Mutating a nanobody against a bacterial adenylate cyclase

The surface this nanobody covers on its target, an adenylate cyclase from Pseudomonadota, has two sides with the N-terminal residues between them. One side offers basic side chains and a methionine-bearing loop, and the other a loop that leads into a short helical stretch. All structures and binding effects here are computed estimates, and only experiments could confirm them.

Target sequence: MIEIERKFLLAGDGWRAAADQGVAIRQGYLTSEPGLSVRVRAKGERGYLTIKAGRDGMSRHEYEYEIPLVDAAAMLNTLAKPYPLIKRRYHVRHGAHLWEIDVFEGDNEGLVMAEVELQAANEKVELPPWVGPEVTGDPRFFNTYLAQRPFKTWRLSYRDLLAASVR

Starting nanobody: QVQLQESGGGLVQPGGSLRLSCAASGFAIRYYAMRWYRQAPGEEREFVAFIIGVSGITNYADSVKGRFTISRDNGKNTLYLQMNSLKPEDTAVYFCVAQRDDGFQSWGQGTQVTVSS

This is the structural model for those sequences.
Amino acid sequence: MIEIERKFLLAGDGWRAAADQGVAIRQGYLTSEPGLSVRVRAKGERGYLTIKAGRDGMSRHEYEYEIPLVDAAAMLNTLAKPYPLIKRRYHVRHGAHLWEIDVFEGDNEGLVMAEVELQAANEKVELPPWVGPEVTGDPRFFNTYLAQRPFKTWRLSYRDLLAASVR
Amino acid sequence: QVQLQESGGGLVQPGGSLRLSCAASGFAIRYYAMRWYRQAPGEEREFVAFIIGVSGITNYADSVKGRFTISRDNGKNTLYLQMNSLKPEDTAVYFCVAQRDDGFQSWGQGTQVTVSS
Repeated sequence: MIEIERKFLLAGDGWRAAADQGVAIRQGYLTSEPGLSVRVRAKGERGYLTIKAGRDGMSRHEYEYEIPLVDAAAMLNTLAKPYPLIKRRYHVRHGAHLWEIDVFEGDNEGLVMAEVELQAANEKVELPPWVGPEVTGDPRFFNTYLAQRPFKTWRLSYRDLLAASVR
Repeated sequence: QVQLQESGGGLVQPGGSLRLSCAASGFAIRYYAMRWYRQAPGEEREFVAFIIGVSGITNYADSVKGRFTISRDNGKNTLYLQMNSLKPEDTAVYFCVAQRDDGFQSWGQGTQVTVSS
């Protein structure tokens, strides 16, 4: 039931010194409708197929299967609509929390986001100095939105995005 | 379990006002994109308004801009829609929607608003 990720823009690059090597991620949607999504992901050398389904918002079922990487790549190249997301995901530990830093590439190039998972909605999180404005719950930064409306189509620089965002 | 419960609908004359409420349980609305949609008989669901998670930025469909106001009380975990200067074309079932980070949406059951003389 309690499953929340807080999302932030980055105010600086100080995270890089503490980050791991990062993992390349390509992902895309074969379909994404109210009540059903089918996602393919190539993460490093592994491929995944994820189905999320549920009606009327009462319950949601999630099925994830590892699939051959060659099949994931083929699906991403030919079936994902309209664009695959391309990013490198790094991990940074700060205080009691593990942060994920996504550096986007391709059609979303220029976008960088940090995420931290909470155990409870009111959990206190010590924010690192490189964290910028919080964008949690902003649909523009959802994977499904970025797959349809990539950052390059926003006609904004990352600096402009930071300046326009409320802390 | 995630639940959204709308209330406040009813019959109102043109030019009147109504305030819809959506009580949420099972999640904190502060962290989600919260929306109002409406659906008139025989029509597709139409976006009405949203309020974005932590930032609280709002946006409205052109057809309701200046007449409707979306707001929330995070302490009561409740979303609101203040509807002023109501017109017959506002007649619809109004739905509260929470959009999750993975794009999946949780919908309420809806509340009927009828604007007629």

Numbering runs sequentially along each chain and follows no antibody scheme. Each round makes one mutation in the binder, starting from the best design so far.

Round 1. Arg100→Asn changes a CDR3 residue that sits close to the target's Arg60, positive charge facing positive charge. Predicted affinity improves, and the mutation is carried forward. Asn100 rests against the target's Met58, and the binder's Val2, Phe27 and Tyr32 now reach that methionine too. Removing the repulsion probably helps, as may a small side chain that lets its neighbours gather around Met58.

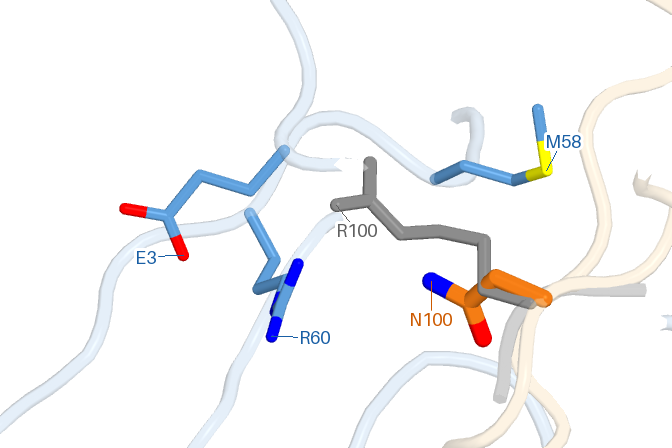
Arg100→Asn near the target's Glu3, Met58 and Arg60, with the old side chain gray, the new one orange and target residues blue. Only one of the repeated predictions is pictured each time, with dashes for its possible hydrogen bonds; the discussion ignores those that don't recur across predictions.

Round 2. Phe27→Gly removes a CDR1 ring that lies against the target's Met58. The computed verdict is strongly detrimental, so Phe27 stays. The variant has no reliable modelled placement, which leaves no new contacts to interpret. Losing a nonpolar partner for the methionine and making CDR1 more flexible are both plausible causes.

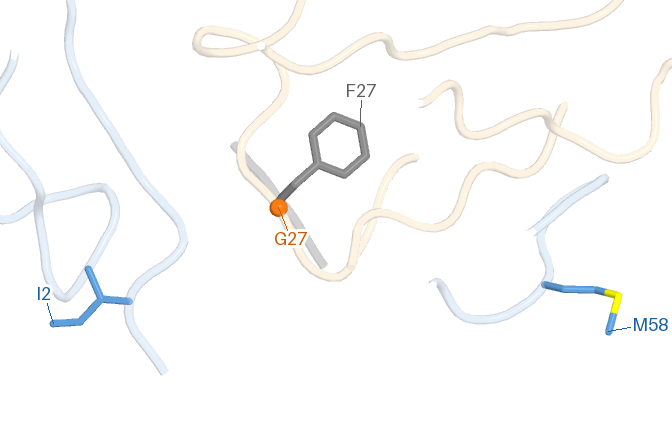
Phe27→Gly with the target's Ile2 and Met58.

Round 3. Asp102→Trp replaces a CDR3 carboxylate that forms salt bridges with the target's Lys52 and Arg60. The variant is predicted to engage the target far less strongly than the best design so far and is dropped. Tryptophan touches both residues but cannot pair with their charges, and the backbone hydrogen bond from binder Gly53 to target Gly137 also disappears. This basic spot seems to need an acid more than extra contact area.

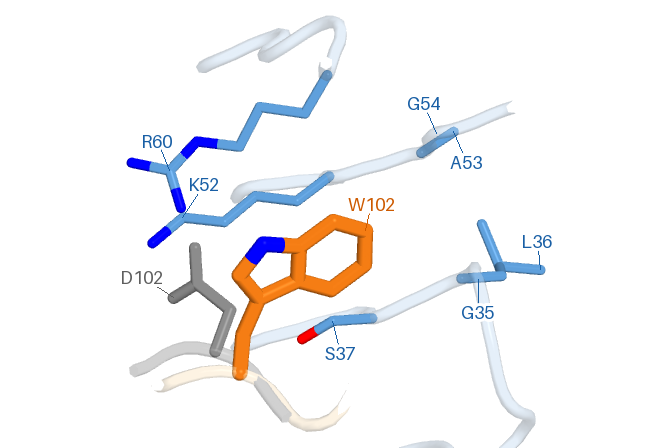
Asp102→Trp among the target's Leu36, Ser37, Lys52 and Arg60.

Round 4. Phe104→Met alters a CDR3 ring lying across the target's Gly35, Leu36, Ser37, Lys52, Ala53 and Arg60. This binder is likely looser by prediction, and Phe104 remains. Methionine keeps Gly35, Leu36 and Ala53 and adds Pro34 and Gly57 on the target, but leaves both basic residues. The binder's Asp102 also loses its bridge to target Arg60. A flat ring may fit this patch better and help hold the nearby charges in position.

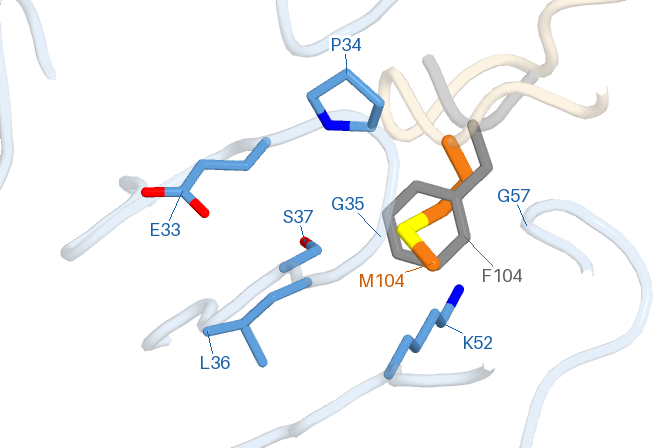
Phe104→Met beside the target's Pro34, Gly35, Leu36, Lys52 and Gly57.

Round 5. Tyr32→Phe takes the hydroxyl off a CDR1 ring that touches the target's Met58. The mutation appears to improve binding in the model and joins the design. Phe32 keeps that contact and adds the target's Ile2 and Ile4, while binder Phe27 gains target Ile2 and binder Tyr31 gains target Leu118. Without a polar group to bury, the ring can presumably settle closer to these greasy side chains.

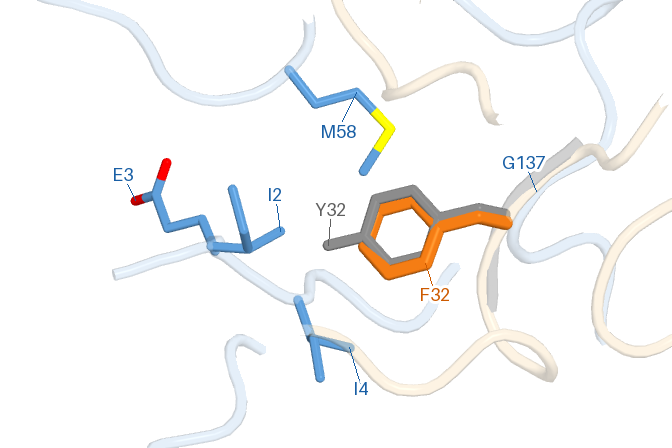
Tyr32→Phe with the target's Ile2, Ile4 and Met58.

Round 6. Phe104→Leu swaps the CDR3 ring that now covers the target's Gly35, Leu36, Lys52, Ala53, Gly54 and Arg60. Predicted affinity is compromised, so the ring is retained. Leucine holds the first three and adds target Ser37, but gives up the rest. New hydrogen bonds form elsewhere, though the one between binder Asn100 and the backbone of target Met58 is lost. Like methionine, leucine misses Arg60, which suggests that being hydrophobic is not enough without the ring's breadth.

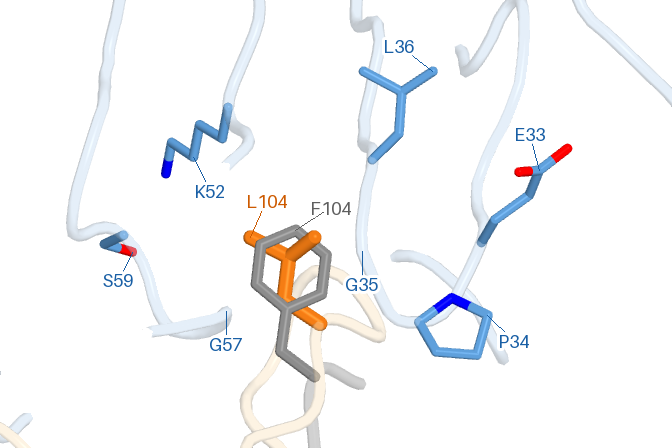
Phe104→Leu near the target's Gly35, Leu36 and Lys52.

Round 7. Ala98→Pro changes a small residue at the base of CDR3 that contacts the target's Met58. The computed effect is detrimental, and Ala98 stays. Proline only grazes target Ile2, and the binder moves on the surface. Its Arg45 gains a salt bridge to target Asp56, but its Phe27 leaves target Met58. Proline's constrained backbone may distort the loop and upset the cluster around the methionine.

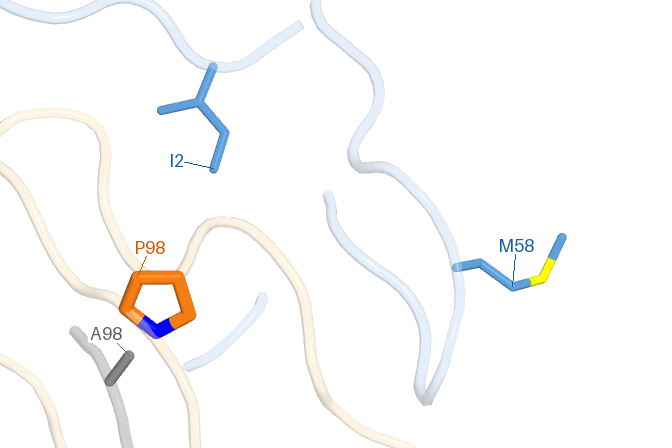
Ala98→Pro with the target's Ile2 and Met58.

Round 8. Ile52→Ala shortens a CDR2 side chain that leans on the target's Asp138. The variant is modelled as engaging the target more strongly than the best design so far, and takes its place. Alanine just brushes the target's Gly137 and Asp138, and binder Tyr31 loses its contact and hydrogen bond with target Ala121. The contacts do not explain the gain, although less nonpolar bulk beside a carboxylate could be a relief.

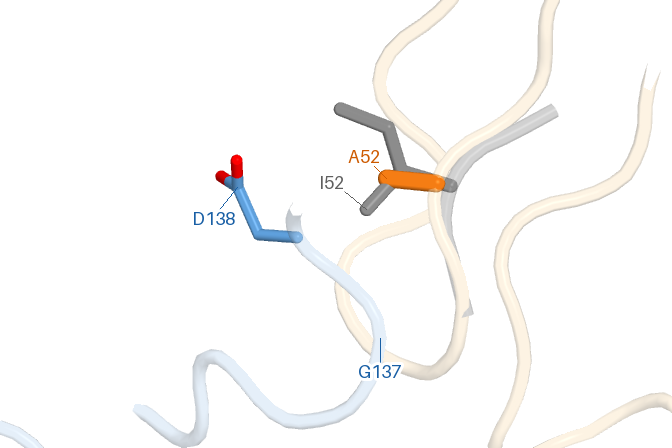
Ile52→Ala next to the target's Gly137 and Asp138.

Round 9. Val54→Arg changes a CDR2 residue that touches the target's Glu134 and Thr136 and shares a backbone hydrogen bond with the latter. The prediction is a likely looser binder, so valine is kept. Arginine preserves these interactions and adds a salt bridge to Glu134, but it also comes close to the target's Arg6. That repulsion, along with the cost of ordering a long side chain, may outweigh the new bridge.

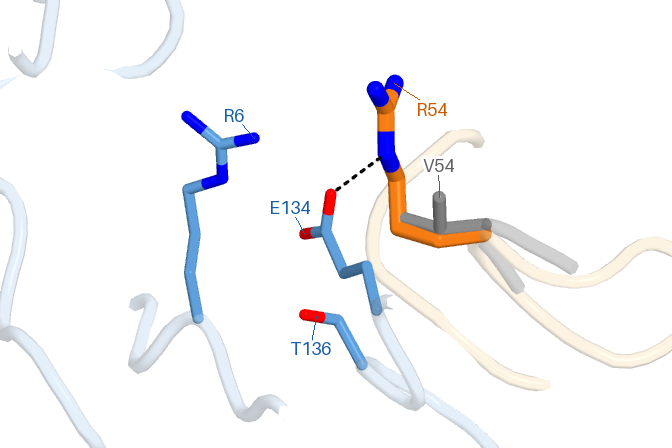
Val54→Arg with the target's Arg6, Glu134 and Thr136.

Round 10. Tyr31→His puts a smaller ring where the CDR1 tyrosine spans the target's Ile4, Arg6, Leu118 and Thr136. This appears to impair modelled binding and is not kept. Of those four, histidine reaches only Thr136, and binder Phe27 loses target Ile2. The site probably needs tyrosine's length and nonpolar face.

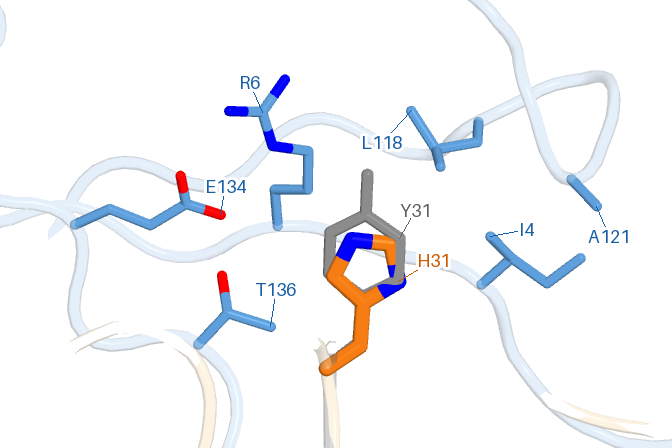
Tyr31→His among the target's Ile4, Arg6, Leu118 and Thr136.

Round 11. Tyr31→Thr replaces the same tyrosine, with its four target partners, by a short branched residue. Predicted affinity is severely compromised, and Tyr31 remains. Threonine keeps target Thr136 and makes a backbone hydrogen bond to target Gly137, but binder Phe27 and Phe32 lose target Ile2 and Ile4, respectively. Together with histidine, this suggests that the large ring both fills its own site and supports the rest of CDR1.

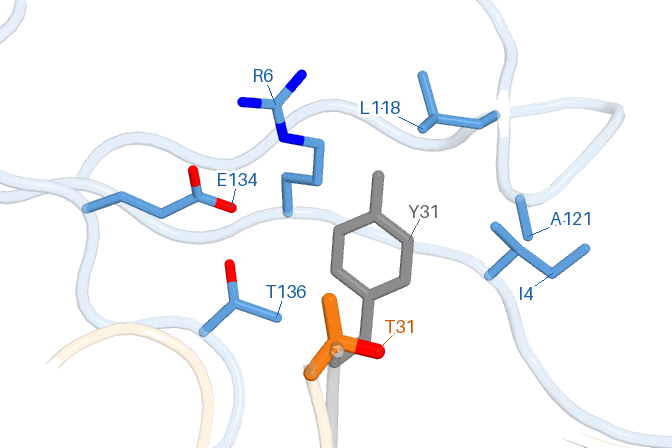
Tyr31→Thr with the target's Ile4, Arg6, Leu118 and Thr136.

Round 12. Asn100→Met changes the CDR3 residue that touches the target's Met58 and hydrogen-bonds to its backbone. The computed verdict is heavily detrimental, so asparagine stays. The new methionine makes only glancing contact with the target's Ile2 and Phe142. The binder shifts, and its Val2 and Phe27 come away from Met58. The lost hydrogen bond may be what held that arrangement together.

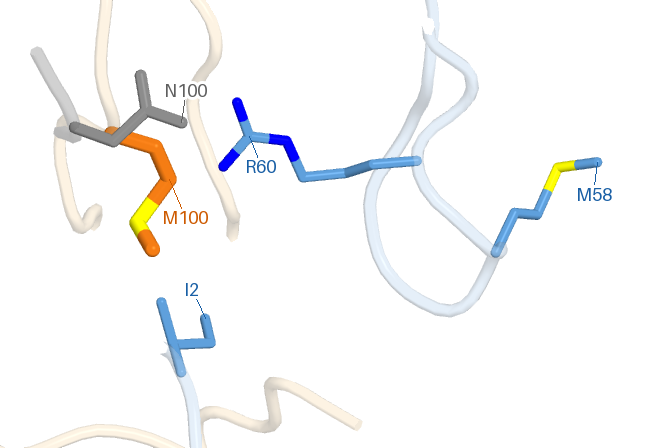
Asn100→Met near the target's Ile2, Met58 and Arg60.

Round 13. Asn100→Trp puts a large aromatic in place of the same amide, the partner of target Met58. The variant is predicted to engage the target much less strongly than the best design so far and is discarded. Tryptophan lies against the target's Ile2 and Arg60 instead, and binder Val2 and Phe27 again lose Met58. It can donate a hydrogen bond, but is probably too bulky to do so where asparagine does.

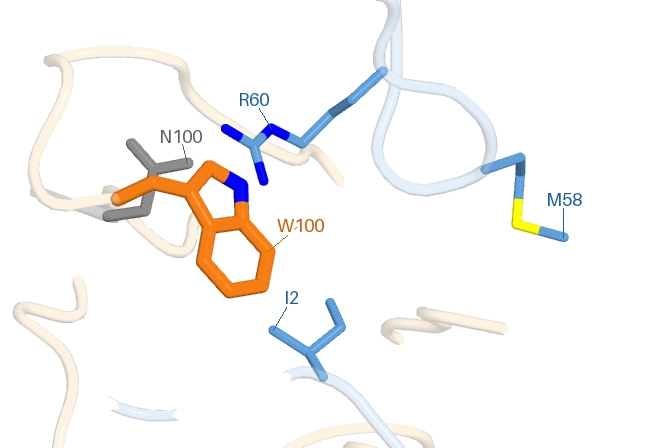
Asn100→Trp with the target's Ile2, Met58 and Arg60.

Round 14. Asn100→Ile trades the amide bonded to target Met58 for a branched hydrocarbon of similar size. The modelled binder is likely far looser, and Asn100 is retained. Isoleucine contacts target Ile2, the binder repositions, and its Val2, Phe27 and Ala98 all leave Met58. Size alone therefore seems not to be the issue. Across the residues tried here, the inference is that a compact, neutral hydrogen-bonding group fits best.

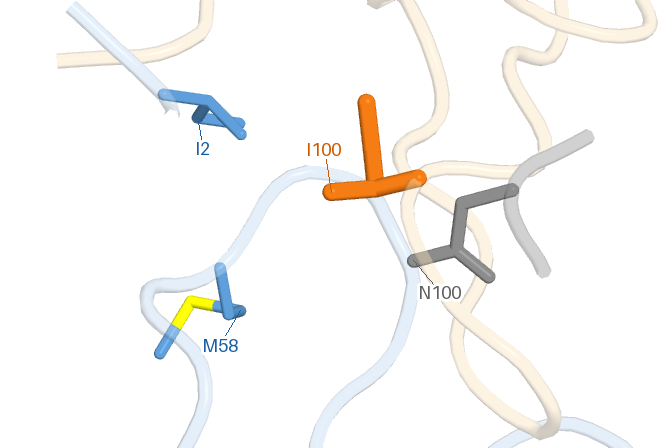
Asn100→Ile beside the target's Ile2 and Met58.

Round 15. Asp101→Tyr replaces a CDR3 acid that forms a salt bridge with the target's Lys7, touches Phe142 and sits near the like-charged Glu5. It appears to impair predicted binding sharply and is left out. Tyrosine hydrogen-bonds to the target's Glu3 and Arg60 and contacts Glu3, Glu5 and Phe142. The Lys7 bridge seems to be worth more than these additions and the relief of repulsion combined.

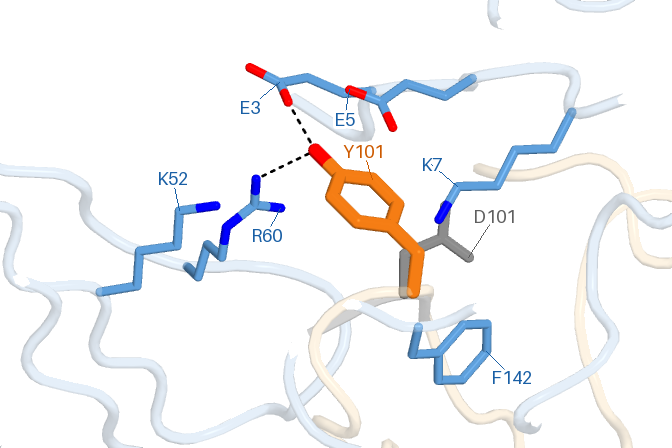
Asp101→Tyr among the target's Glu3, Glu5, Lys7, Arg60 and Phe142.

Round 16. Gly53→Asp adds a side chain to a CDR2 residue whose backbone hydrogen-bonds to that of the target's Gly137. Computed affinity is badly compromised, so glycine stays. No trustworthy binding arrangement emerges, making any explanation tentative. Such a close backbone approach may leave no room for a side chain, especially an acidic one near the target's Asp138.

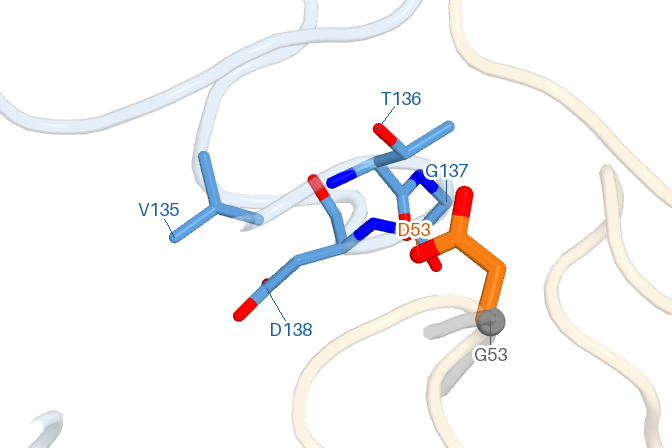
Gly53→Asp, overlaid on the earlier design's pose, with the target's Val135, Thr136, Gly137 and Asp138.

Round 17. Val54→Ser puts a small polar residue where the CDR2 valine meets the target's Glu134 and Thr136. The prediction comes out detrimental, and Val54 remains. Serine keeps both partners and the backbone hydrogen bond, and binder Tyr31 regains target Ala121, so the contacts offer no clear cause. Since arginine also fares worse, valine's compact nonpolar shape may be what matters.

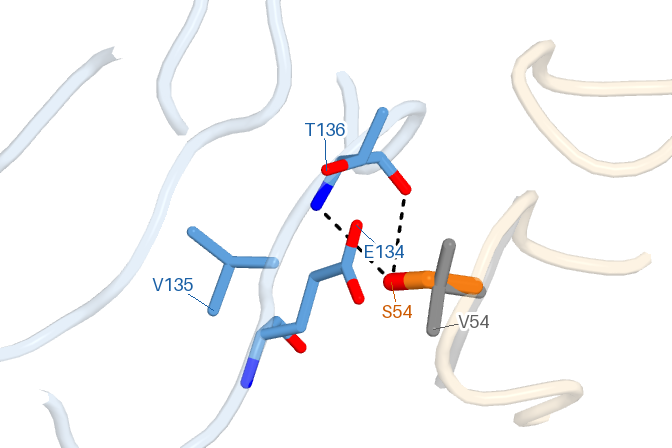
Val54→Ser with the target's Glu134, Val135 and Thr136.

Round 18. Asp101→Leu removes the charge from the CDR3 residue paired with the target's Lys7 and resting on Phe142. The variant is expected to engage the target less strongly than the best design so far and is not adopted. Leucine touches only target Glu3, and binder Val2 loses target Met58. The penalty is smaller than with tyrosine, but both replacements give up the Lys7 salt bridge, the likely shared cause.

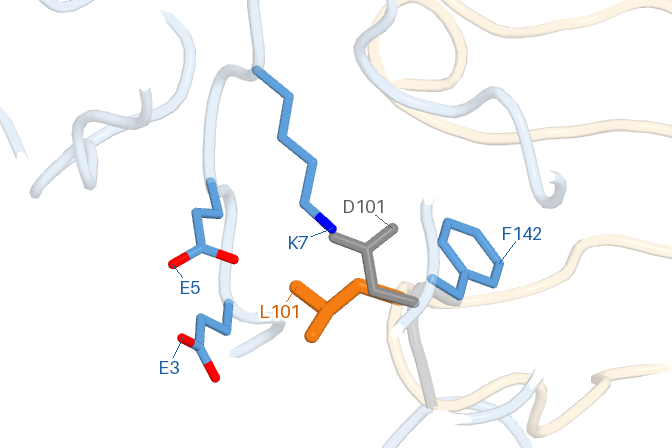
Asp101→Leu near the target's Glu3, Glu5, Lys7 and Phe142.

The best design overall comes from round 8 and carries Tyr32→Phe, Ile52→Ala and Arg100→Asn. It is predicted to bind far better than the starting nanobody, with a confidently modelled interface.

Final nanobody: QVQLQESGGGLVQPGGSLRLSCAASGFAIRYFAMRWYRQAPGEEREFVAFIAGVSGITNYADSVKGRFTISRDNGKNTLYLQMNSLKPEDTAVYFCVAQNDDGFQSWGQGTQVTVSS

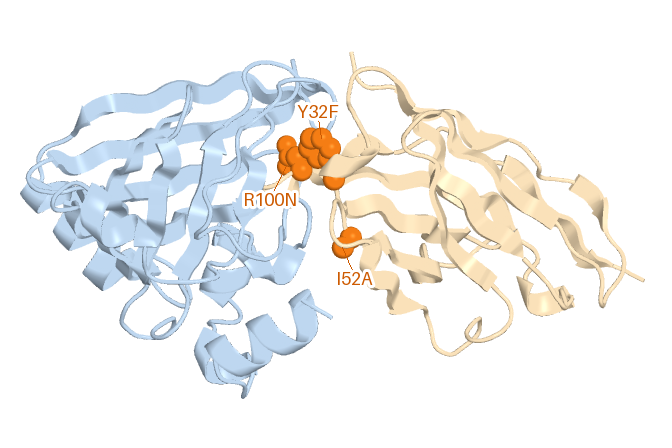
The whole final complex, with the target pale blue, the binder pale orange and the side chains that differ from the start as orange spheres.

So what does this target want? Around its Ile2, Ile4 and Met58, the predictions favor a nonpolar cluster that includes binder Phe27, Phe32 and a small Ala98, with Asn100 hydrogen-bonding to the Met58 backbone. They favor aspartates at binder positions 101 and 102, the first for target Lys7 and the second for target Lys52 and Arg60. Broad rings do best at two further binder positions: Tyr31 across target Ile4, Arg6, Leu118 and Thr136, and Phe104 over the patch around target Gly35, Leu36 and Arg60. Along the target's Thr136 to Asp138, they favor compact binder residues, with Ala52 beside the backbone hydrogen bonds of Gly53 and Val54.

The same predictions argue against placing arginine near the target's Arg6 or Arg60, trading the salt bridges for bulk, or shrinking the binder's rings at 27, 31 and 104. They also disfavor proline at binder position 98, aspartate at 53, serine at 54 and hydrophobic side chains at 100.